Interviewer: This site on a Rieske domain-containing protein from Alphaproteobacteria mixes aromatic rings, charges of both signs and loop backbone. How can a nanobody suit them all?

The target is: MSDAWKSYRGAPAEGAILCDAHDIGEGSLKSIKFGPADFPILIVRSAGTLAAYVNACPHQYLPLDHRGDNVLSADGTVLRCTNHSAGFRVQDGIGVEGLGLNCALDAIPIVVDDDGQIRVHGASAH

The starting nanobody is: QVQLVESGGGLVQVGGSLRLSCVVSGSVSGLPGVGWYRQAPGKRREMVADIYLFGKKEYAGSVKGRFTISRDNAKKTSYLQMNNVKPEDTGVYYCRLDFRGNYWGQGTQVTVSS

In silico complex, binder last:
């Protein structure tokens, strides 16, 4: 998993709590703004995946949900930019539709801790 | 590969104005996070202004109200408008891009004459 999410100003630190996992049901997503920089994060639970992404479409760097909440495809496998014709696979953020081809979302590694909180999980240091 | 080129620096009188430009080229489709930093002789490089990924702007206290950062994603260009300049604004101004790594330009010299 790439460390690109760390390069943005205001990105959460490793171990940071993003939200309660119970806030995100199956087939749902949550858009959050983290910290004083309002760092944009999209968390999705769908199709056996719980994943987090930097909530910025790589063309204009606007939130995927900028123009509305119709981001998740009907089968729950694709995240679509509401501002552009771009789709990204829920599982890994790889672009699979339209203007998303040859692009990817920046994944944020996460875990659910013993208290049910979603935390930024550091990539393997070893 | 991503390259950043600053321009617009030079000599400016106290109280005057100057506009700096930073043009970004290479394998990037926009400006996800861009900022301006400066370094005066004998001092550490300091943040002057930032535009965060979501578009929020932030300024150093010493320039707030006098400087304005902006970006034009279509031209992949950031601007720093410097108004009412002071001798303390003298230094080399660098732009920085946050895009899957951190990239810096070569810098452009700004000298405020009294």
């Amino acid at each position: 998993m790439s460390d690109a999410w760390k390069s943005y100003r205001g990105a959460p630190a490793e171990g940071a709590i993003l939200c309660d996992a119970h806030d995100i049901g199956e087939g749902s997503l949550k858009s959050i703004k983290f910290g004083p920089a309002d760092f944009p994060i999209l968390i999705v639970r769908s199709a056996g995946t719980l994943a987090a992404y930097v909530n910025a479409c790589p063309h204009q760097y606007l939130p995927l949900d900028h123009r509305g909440d119709n981001v998740l495809s009907a089968d729950g496998t694709v995240l679509r930019c509401t501002n552009h014709s771009a789709g990204f696979r829920v599982q890994d953020g790889i672009g699979v539709e339209g203007l998303g081809l040859n692009c990817a979302l920046d994944a944020i590694p996460i875990v659910v801790d013993d208290d049910g909180q979603i935390r930024v999980h550091g990539a393997s240091a070893h | 590969q991503v390259q950043l080129v600053e321009s617009g620096g030079g000599l400016v009188q106290v109280g005057g104005s100057l506009r700096l430009s930073c043009v970004v080229s290479g394998s990037v489709s926009g400006l996800p996070g861009v900022g301006w930093y400066r370094q005066a002789p004998g001092k550490r490089r300091e943040m002057v202004a930032d535009i965060y990924l979501f578009g929020k702007k932030e300024y150093a206290g010493s320039v707030k109200g006098r400087f304005t950062i902006s970006r034009d994603n279509a031209k992949k260009t950031s601007y720093l408008q410097m108004n009412n300049v002071k001798p303390e604004d003298t230094g080399v101004y660098y732009c920085r891009l946050d895009f899957r790594g951190n990239y810096w330009g070569q810098g452009t010299q700004v000298t405020v004459s009294s």

Designer: It needs to cover greasy surfaces while giving partners to the polar groups it buries. Every structure and effect here is computed rather than measured, resting on a model's assessment of the interface it predicts. Numbering runs sequentially along each chain, without an antibody scheme.

Interviewer: What does glutamine do in place of the binder's Gly33, a CDR1 residue with no stable target contact?

Designer: Computed binding goes up, and this becomes the running best. Gln33 lies against the target's Tyr8 and Arg9 and hydrogen bonds to the Arg9 backbone. It probably fills space that glycine leaves empty.

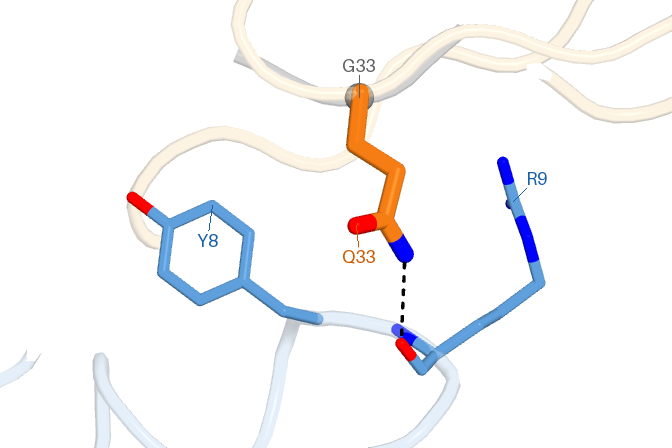
Glutamine in place of Gly33 near target Tyr8 and Arg9, with the old residue gray, the new one orange and the target blue. Throughout, dashed lines are the polar contacts of just the one model drawn; the discussion ignores those that don't recur across predictions.

Interviewer: What about alanine in place of that Gln33, with leucine in place of Tyr52, which rests on target Arg9 and Ala37 from CDR2?

Designer: The pair is expected to hurt, so it is dropped. Leu52 keeps both neighbours, but Ala33 only grazes target Tyr8 and loses the backbone bond. That loss may matter, though the two edits cannot be separated.

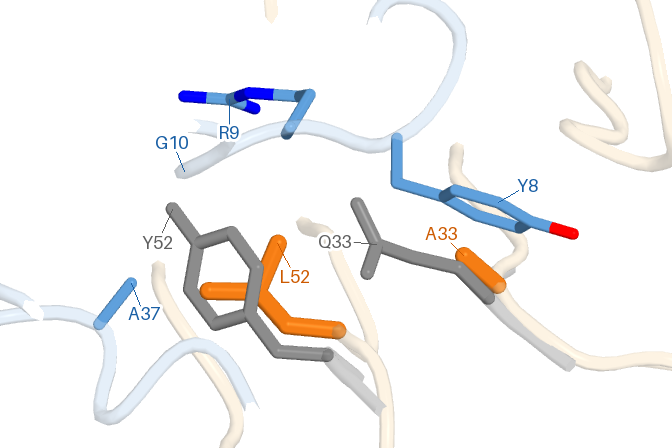
Leucine in place of Tyr52 and alanine in place of Gln33, with target Tyr8, Arg9 and Ala37.

Interviewer: The binder's Ser29 bonds to the backbone of target Pro58, and its Leu53 nestles against target Tyr8, Phe39 and Pro40. Suppose we have glycine in place of Ser29 and tyrosine in place of Leu53.

Designer: Predicted binding is reduced, and the model cannot place this variant reliably. Tyrosine might crowd that hydrophobic patch, but there are no dependable contacts to confirm it.

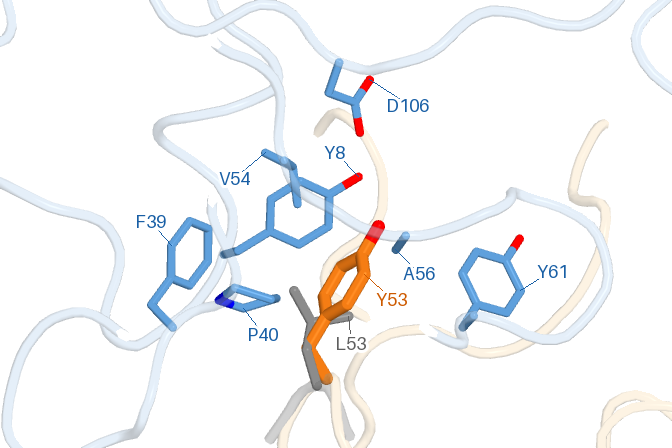
Tyrosine in place of Leu53, with target residues including Tyr8, Phe39 and Pro40.

Interviewer: And isoleucine in place of Leu53, alone, on the same patch?

Designer: It is predicted to bind more weakly, so leucine stays. Ile53 keeps those neighbours and adds target Ala56, but the binder's Lys56 loses its salt bridge to target Asp38, and packing around target Arg9 thins. Branching nearer the backbone may shift how the loop sits.

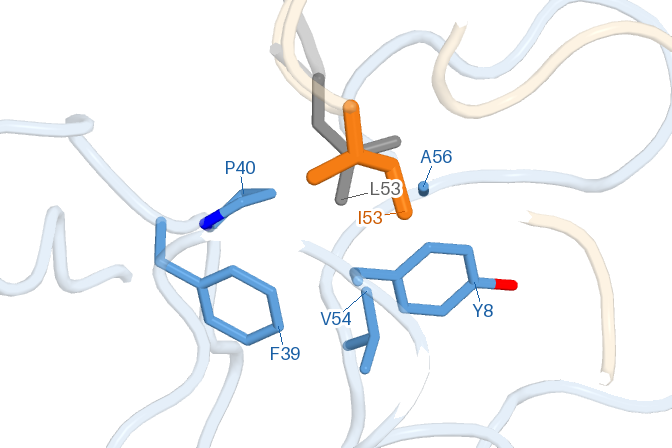
Isoleucine in place of Leu53, with target Tyr8, Phe39, Pro40 and Ala56.

Interviewer: How about tyrosine in place of Ile51, which just brushes target Arg9, and tryptophan in place of Tyr52, over target Arg9 and Ala37?

Designer: Computed binding goes down. Tyr51 finds no lasting contact, and Trp52 meets the same partners as before. Contacts appear around target Ser7, but the binder's Leu53 leaves target Phe39 and its Pro32 leaves target Tyr8. The added bulk may disturb the fit.

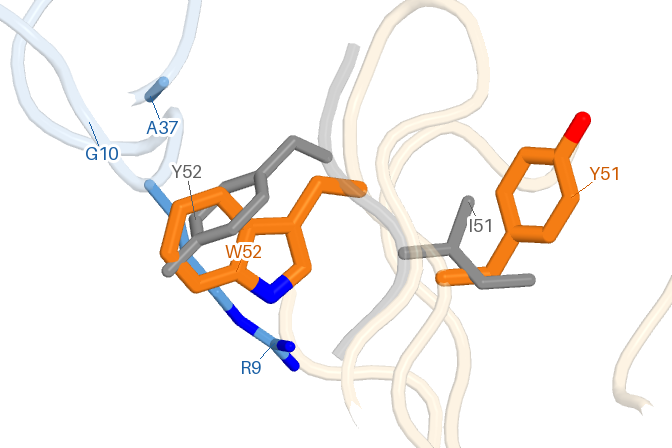
Tryptophan in place of Tyr52 and tyrosine in place of Ile51, with target Arg9, Gly10 and Ala37.

Interviewer: In CDR3, Gly101 lightly touches target Ser7. What does aspartate in place of Gly101 do?

Designer: That variant is less likely to bind, by the model. Asp101 still only skims Ser7, and the binder's Arg100 even gains a backbone hydrogen bond there, so the contacts do not explain the result. The running best still carries only the Gln33 edit.

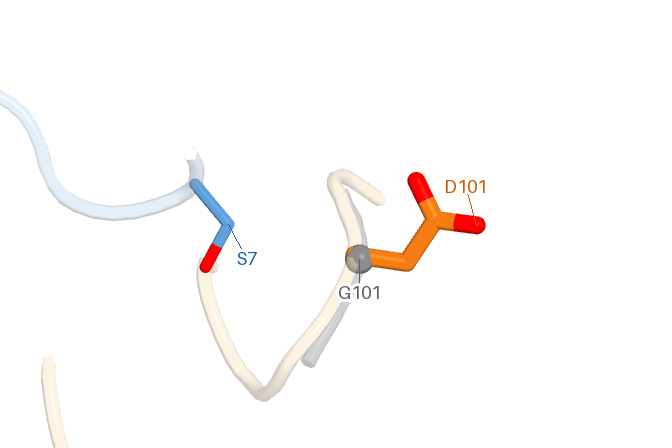
Aspartate in place of Gly101, beside target Ser7.

Interviewer: Take valine in place of Ser29, isoleucine in place of Pro32 and tryptophan in place of Asp50. On the target, the serine bonds to the Pro58 backbone, the proline contacts Tyr8 and Tyr61, and the aspartate forms a salt bridge with Arg9.

Designer: Together they are expected to help, and all three enter the running best. Val29 meets target His59, Ile32 keeps both tyrosines, and Trp50 lies against target Arg9. That arginine also gains packing from the binder's Met47, a hydrogen bond from its Tyr52 and a salt bridge from its Glu58, while the binder's Arg96 no longer holds a positive charge nearby. Arginine's flat charged group often favors an aromatic face with polar partners at its edges, which may apply here.

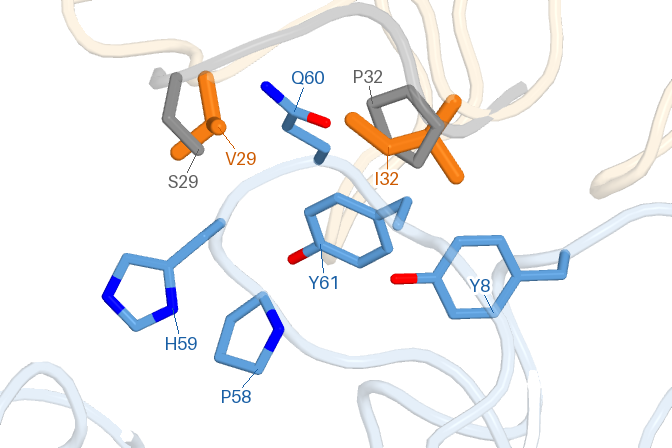
Valine in place of Ser29 and isoleucine in place of Pro32, with target Tyr8, Pro58, His59 and Tyr61.

Interviewer: What if CDR1 partly reverts, with serine in place of Val29, at target His59, and proline in place of Ile32, at the two target tyrosines?

Designer: Predicted binding is essentially unchanged, and the running best keeps Val29 and Ile32. Ser29 makes only glancing contacts, while Pro32 reaches both tyrosines. Since this variant retains Trp50 without its companion edits, tryptophan appears to account for the earlier gain.

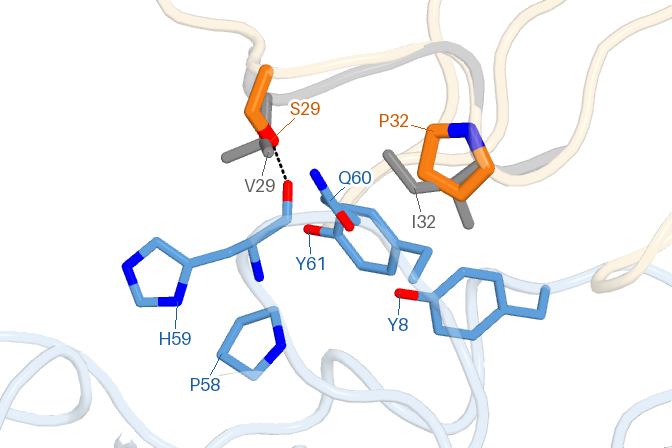
Serine in place of Val29 and proline in place of Ile32, with target Tyr8, His59 and Tyr61.

Interviewer: Consider proline in place of Ile32 again, now with serine in place of Phe54, a CDR2 ring touching target Pro40, Ala56, Leu62 and Pro63.

Designer: This variant is predicted to bind more tightly and becomes the running best. Pro32 contacts target Tyr61, while Ser54 hydrogen bonds to the backbone of target Ala37 and sits against Asp38. A small hydroxyl group may suit that polar loop, although the serine edit is not isolated.

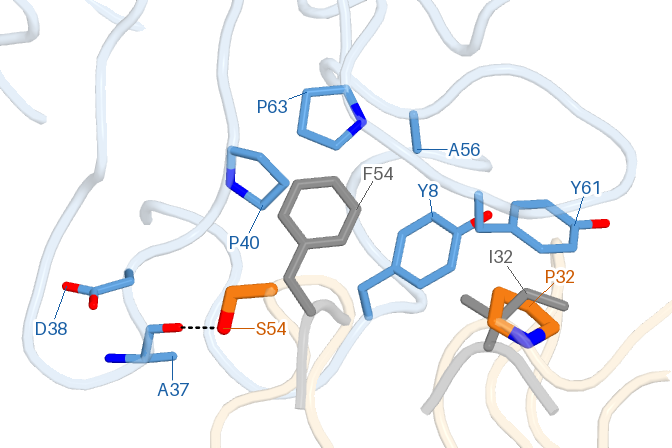
Serine in place of Phe54 and proline in place of Ile32, with target Ala37, Asp38, Pro40 and Tyr61.

Interviewer: Asp98 in CDR3 contacts target Ser7 and Tyr8 and bonds to the Arg9 backbone. What happens with arginine in place of Asp98?

Designer: Computed binding goes down sharply, and no trustworthy arrangement emerges. Plausibly, arginine cannot accept the hydrogen bond as aspartate can, and it brings bulk and positive charge toward target Arg9.

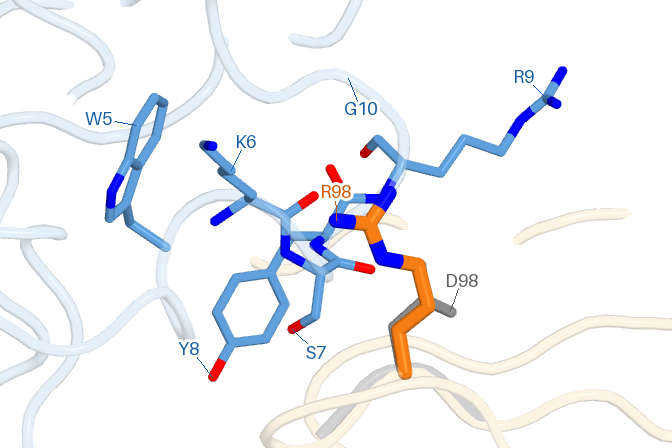
Arginine in place of Asp98, laid onto the earlier design's pose, with target Ser7, Tyr8 and Arg9.

Interviewer: And tryptophan in place of Arg100? On the target, that arginine touches Ala4, forms a salt bridge with Asp106, and hydrogen bonds to Ser7 and the Ala104 backbone.

Designer: It is expected to hurt badly. Of those contacts, Trp100 keeps only Ala4. A large ring apparently cannot make up for the lost charge pair and hydrogen bonds, so arginine stays.

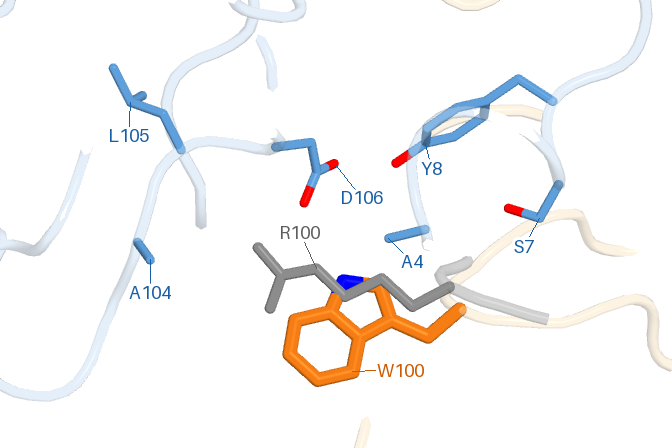
Tryptophan in place of Arg100, with target Ala4, Ser7, Ala104 and Asp106.

Interviewer: What about tyrosine in place of Glu58, the salt bridge partner of target Arg9, plus histidine in place of Gly101, whose backbone now bonds to target Ser7?

Designer: By the model, this variant is far less likely to bind, and its placement is uncertain. Losing the charge pair or crowding CDR3 could each be responsible.

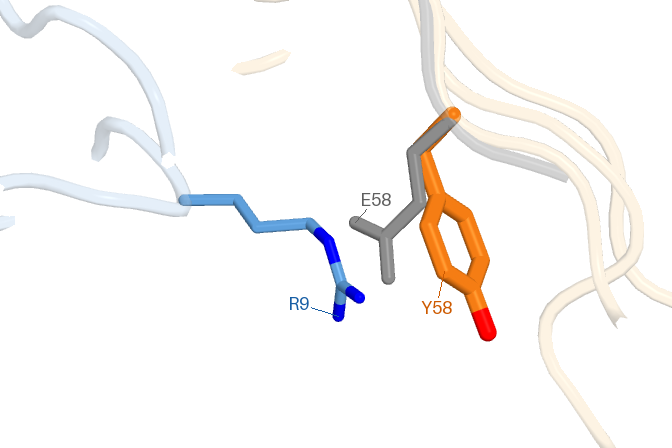
Tyrosine in place of Glu58, laid onto the earlier design's pose, with target Arg9.

Interviewer: Ser54 and Asn102 of the binder bond to the target backbone at Ala37 and Ser7, respectively. How do glutamate in place of Ser54 and arginine in place of Asn102 fare?

Designer: Predicted binding is reduced. Arg102 preserves its bond, but Glu54 loses the one serine makes and puts a negative charge beside target Asp38. Repulsion is a likely contributor, though both edits may play a part.

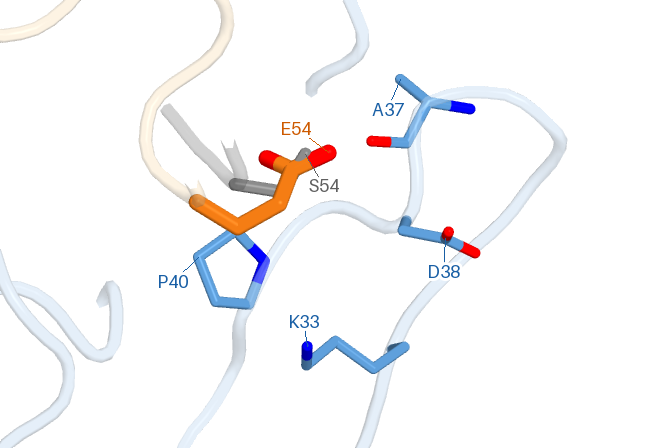
Glutamate in place of Ser54, with target Lys33, Ala37, Asp38 and Pro40.

Interviewer: Suppose there is arginine in place of Gln33 and phenylalanine in place of Tyr52. Both current residues hydrogen bond to target Arg9, the glutamine to its backbone.

Designer: The variant is predicted to bind much more weakly, with no reliable pose to inspect. Phenylalanine lacks tyrosine's hydroxyl, and the new arginine could repel the target's, so either edit may unsettle that region.

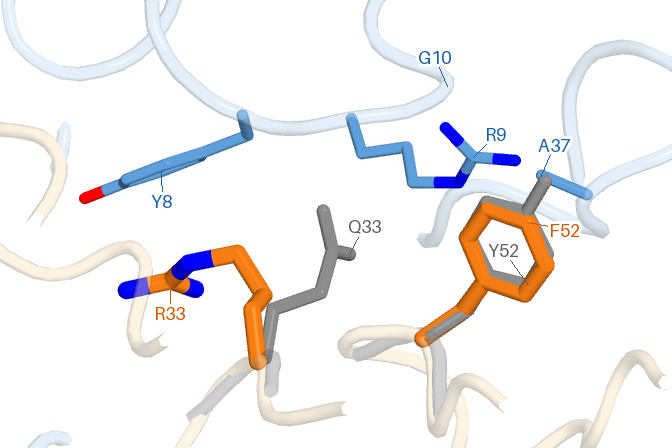
Phenylalanine in place of Tyr52 and arginine in place of Gln33, with target Tyr8, Arg9 and Ala37.

Interviewer: How about threonine in place of Pro32, which contacts target Tyr61, and valine in place of Leu53, on target Tyr8, Phe39 and Pro40?

Designer: Computed binding goes down steeply. Thr32 touches both target tyrosines, but Val53 no longer reaches Tyr8. Like isoleucine, valine branches near the backbone, suggesting that leucine's shape matters, though threonine may share the blame.

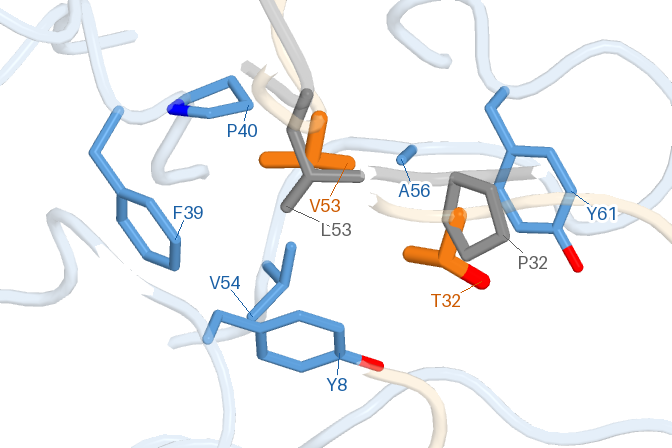
Valine in place of Leu53 and threonine in place of Pro32, with target Tyr8, Phe39, Pro40 and Tyr61.

Interviewer: Take aspartate in place of Trp50, threonine in place of Asp98 and valine in place of Phe99. On the target, the old residues respectively cover Arg9, bond to its backbone and lean on Tyr61.

Designer: The combination is expected to hurt, and the running best stands. Asp50 restores a salt bridge to target Arg9, but Thr98 loses the backbone bond and Val99 hardly reaches the target tyrosines. The binder's Tyr52 and Asn102 also lose hydrogen bonds, and its Arg96 again sits near target Arg9. The salt bridge seems insufficient compensation.

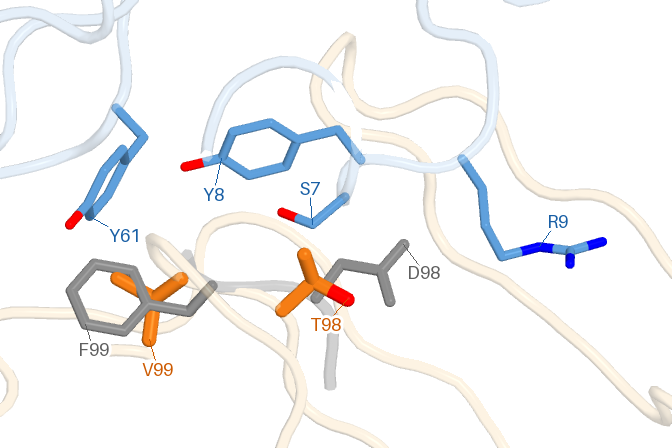
Threonine in place of Asp98 and valine in place of Phe99, with target Ser7, Tyr8, Arg9 and Tyr61.

Interviewer: Which design is best overall?

Designer: The one with valine in place of Ser29, glutamine in place of Gly33, tryptophan in place of Asp50 and serine in place of Phe54. Predicted binding is greatly improved over the start, with moderate confidence in the modelled interface.

Its sequence is: QVQLVESGGGLVQVGGSLRLSCVVSGSVVGLPQVGWYRQAPGKRREMVAWIYLSGKKEYAGSVKGRFTISRDNAKKTSYLQMNNVKPEDTGVYYCRLDFRGNYWGQGTQVTVSS

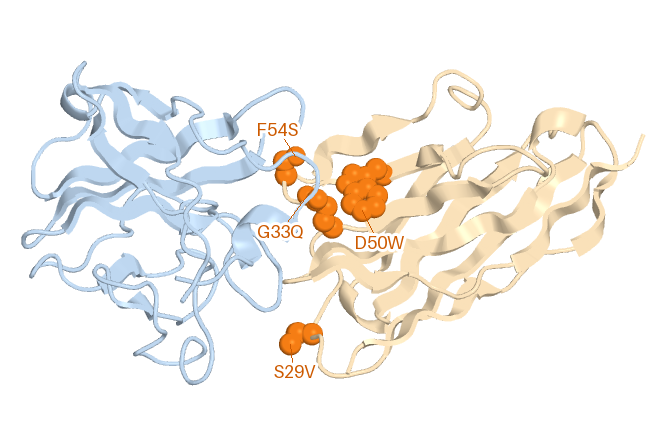
The whole final complex, with the target pale blue, the binder pale orange and side chains that differ from the start as orange spheres.

Interviewer: So what does this target want from a binder?

Designer: The predictions favor surrounding target Arg9. The binder offers its side chain an aromatic face at Trp50, a hydroxyl at Tyr52 and a carboxylate at Glu58, while Gln33 and Asp98 bond to its backbone. They also favor the binder's Leu53 on the target's Tyr8, Phe39 and Pro40 patch, a small polar residue at binder position 54, and the binder's Arg100 paired with target Asp106, followed in CDR3 by glycine. Binder positions 29 and 32 appear to allow some variation.

They disfavor replacing Arg100 with a bulky ring, bringing positive charge toward target Arg9, and branching near the backbone at binder position 53. On less direct evidence, from combined edits, they also argue against placing an acid beside target Asp38 or removing hydrogen bonds to the target's backbone.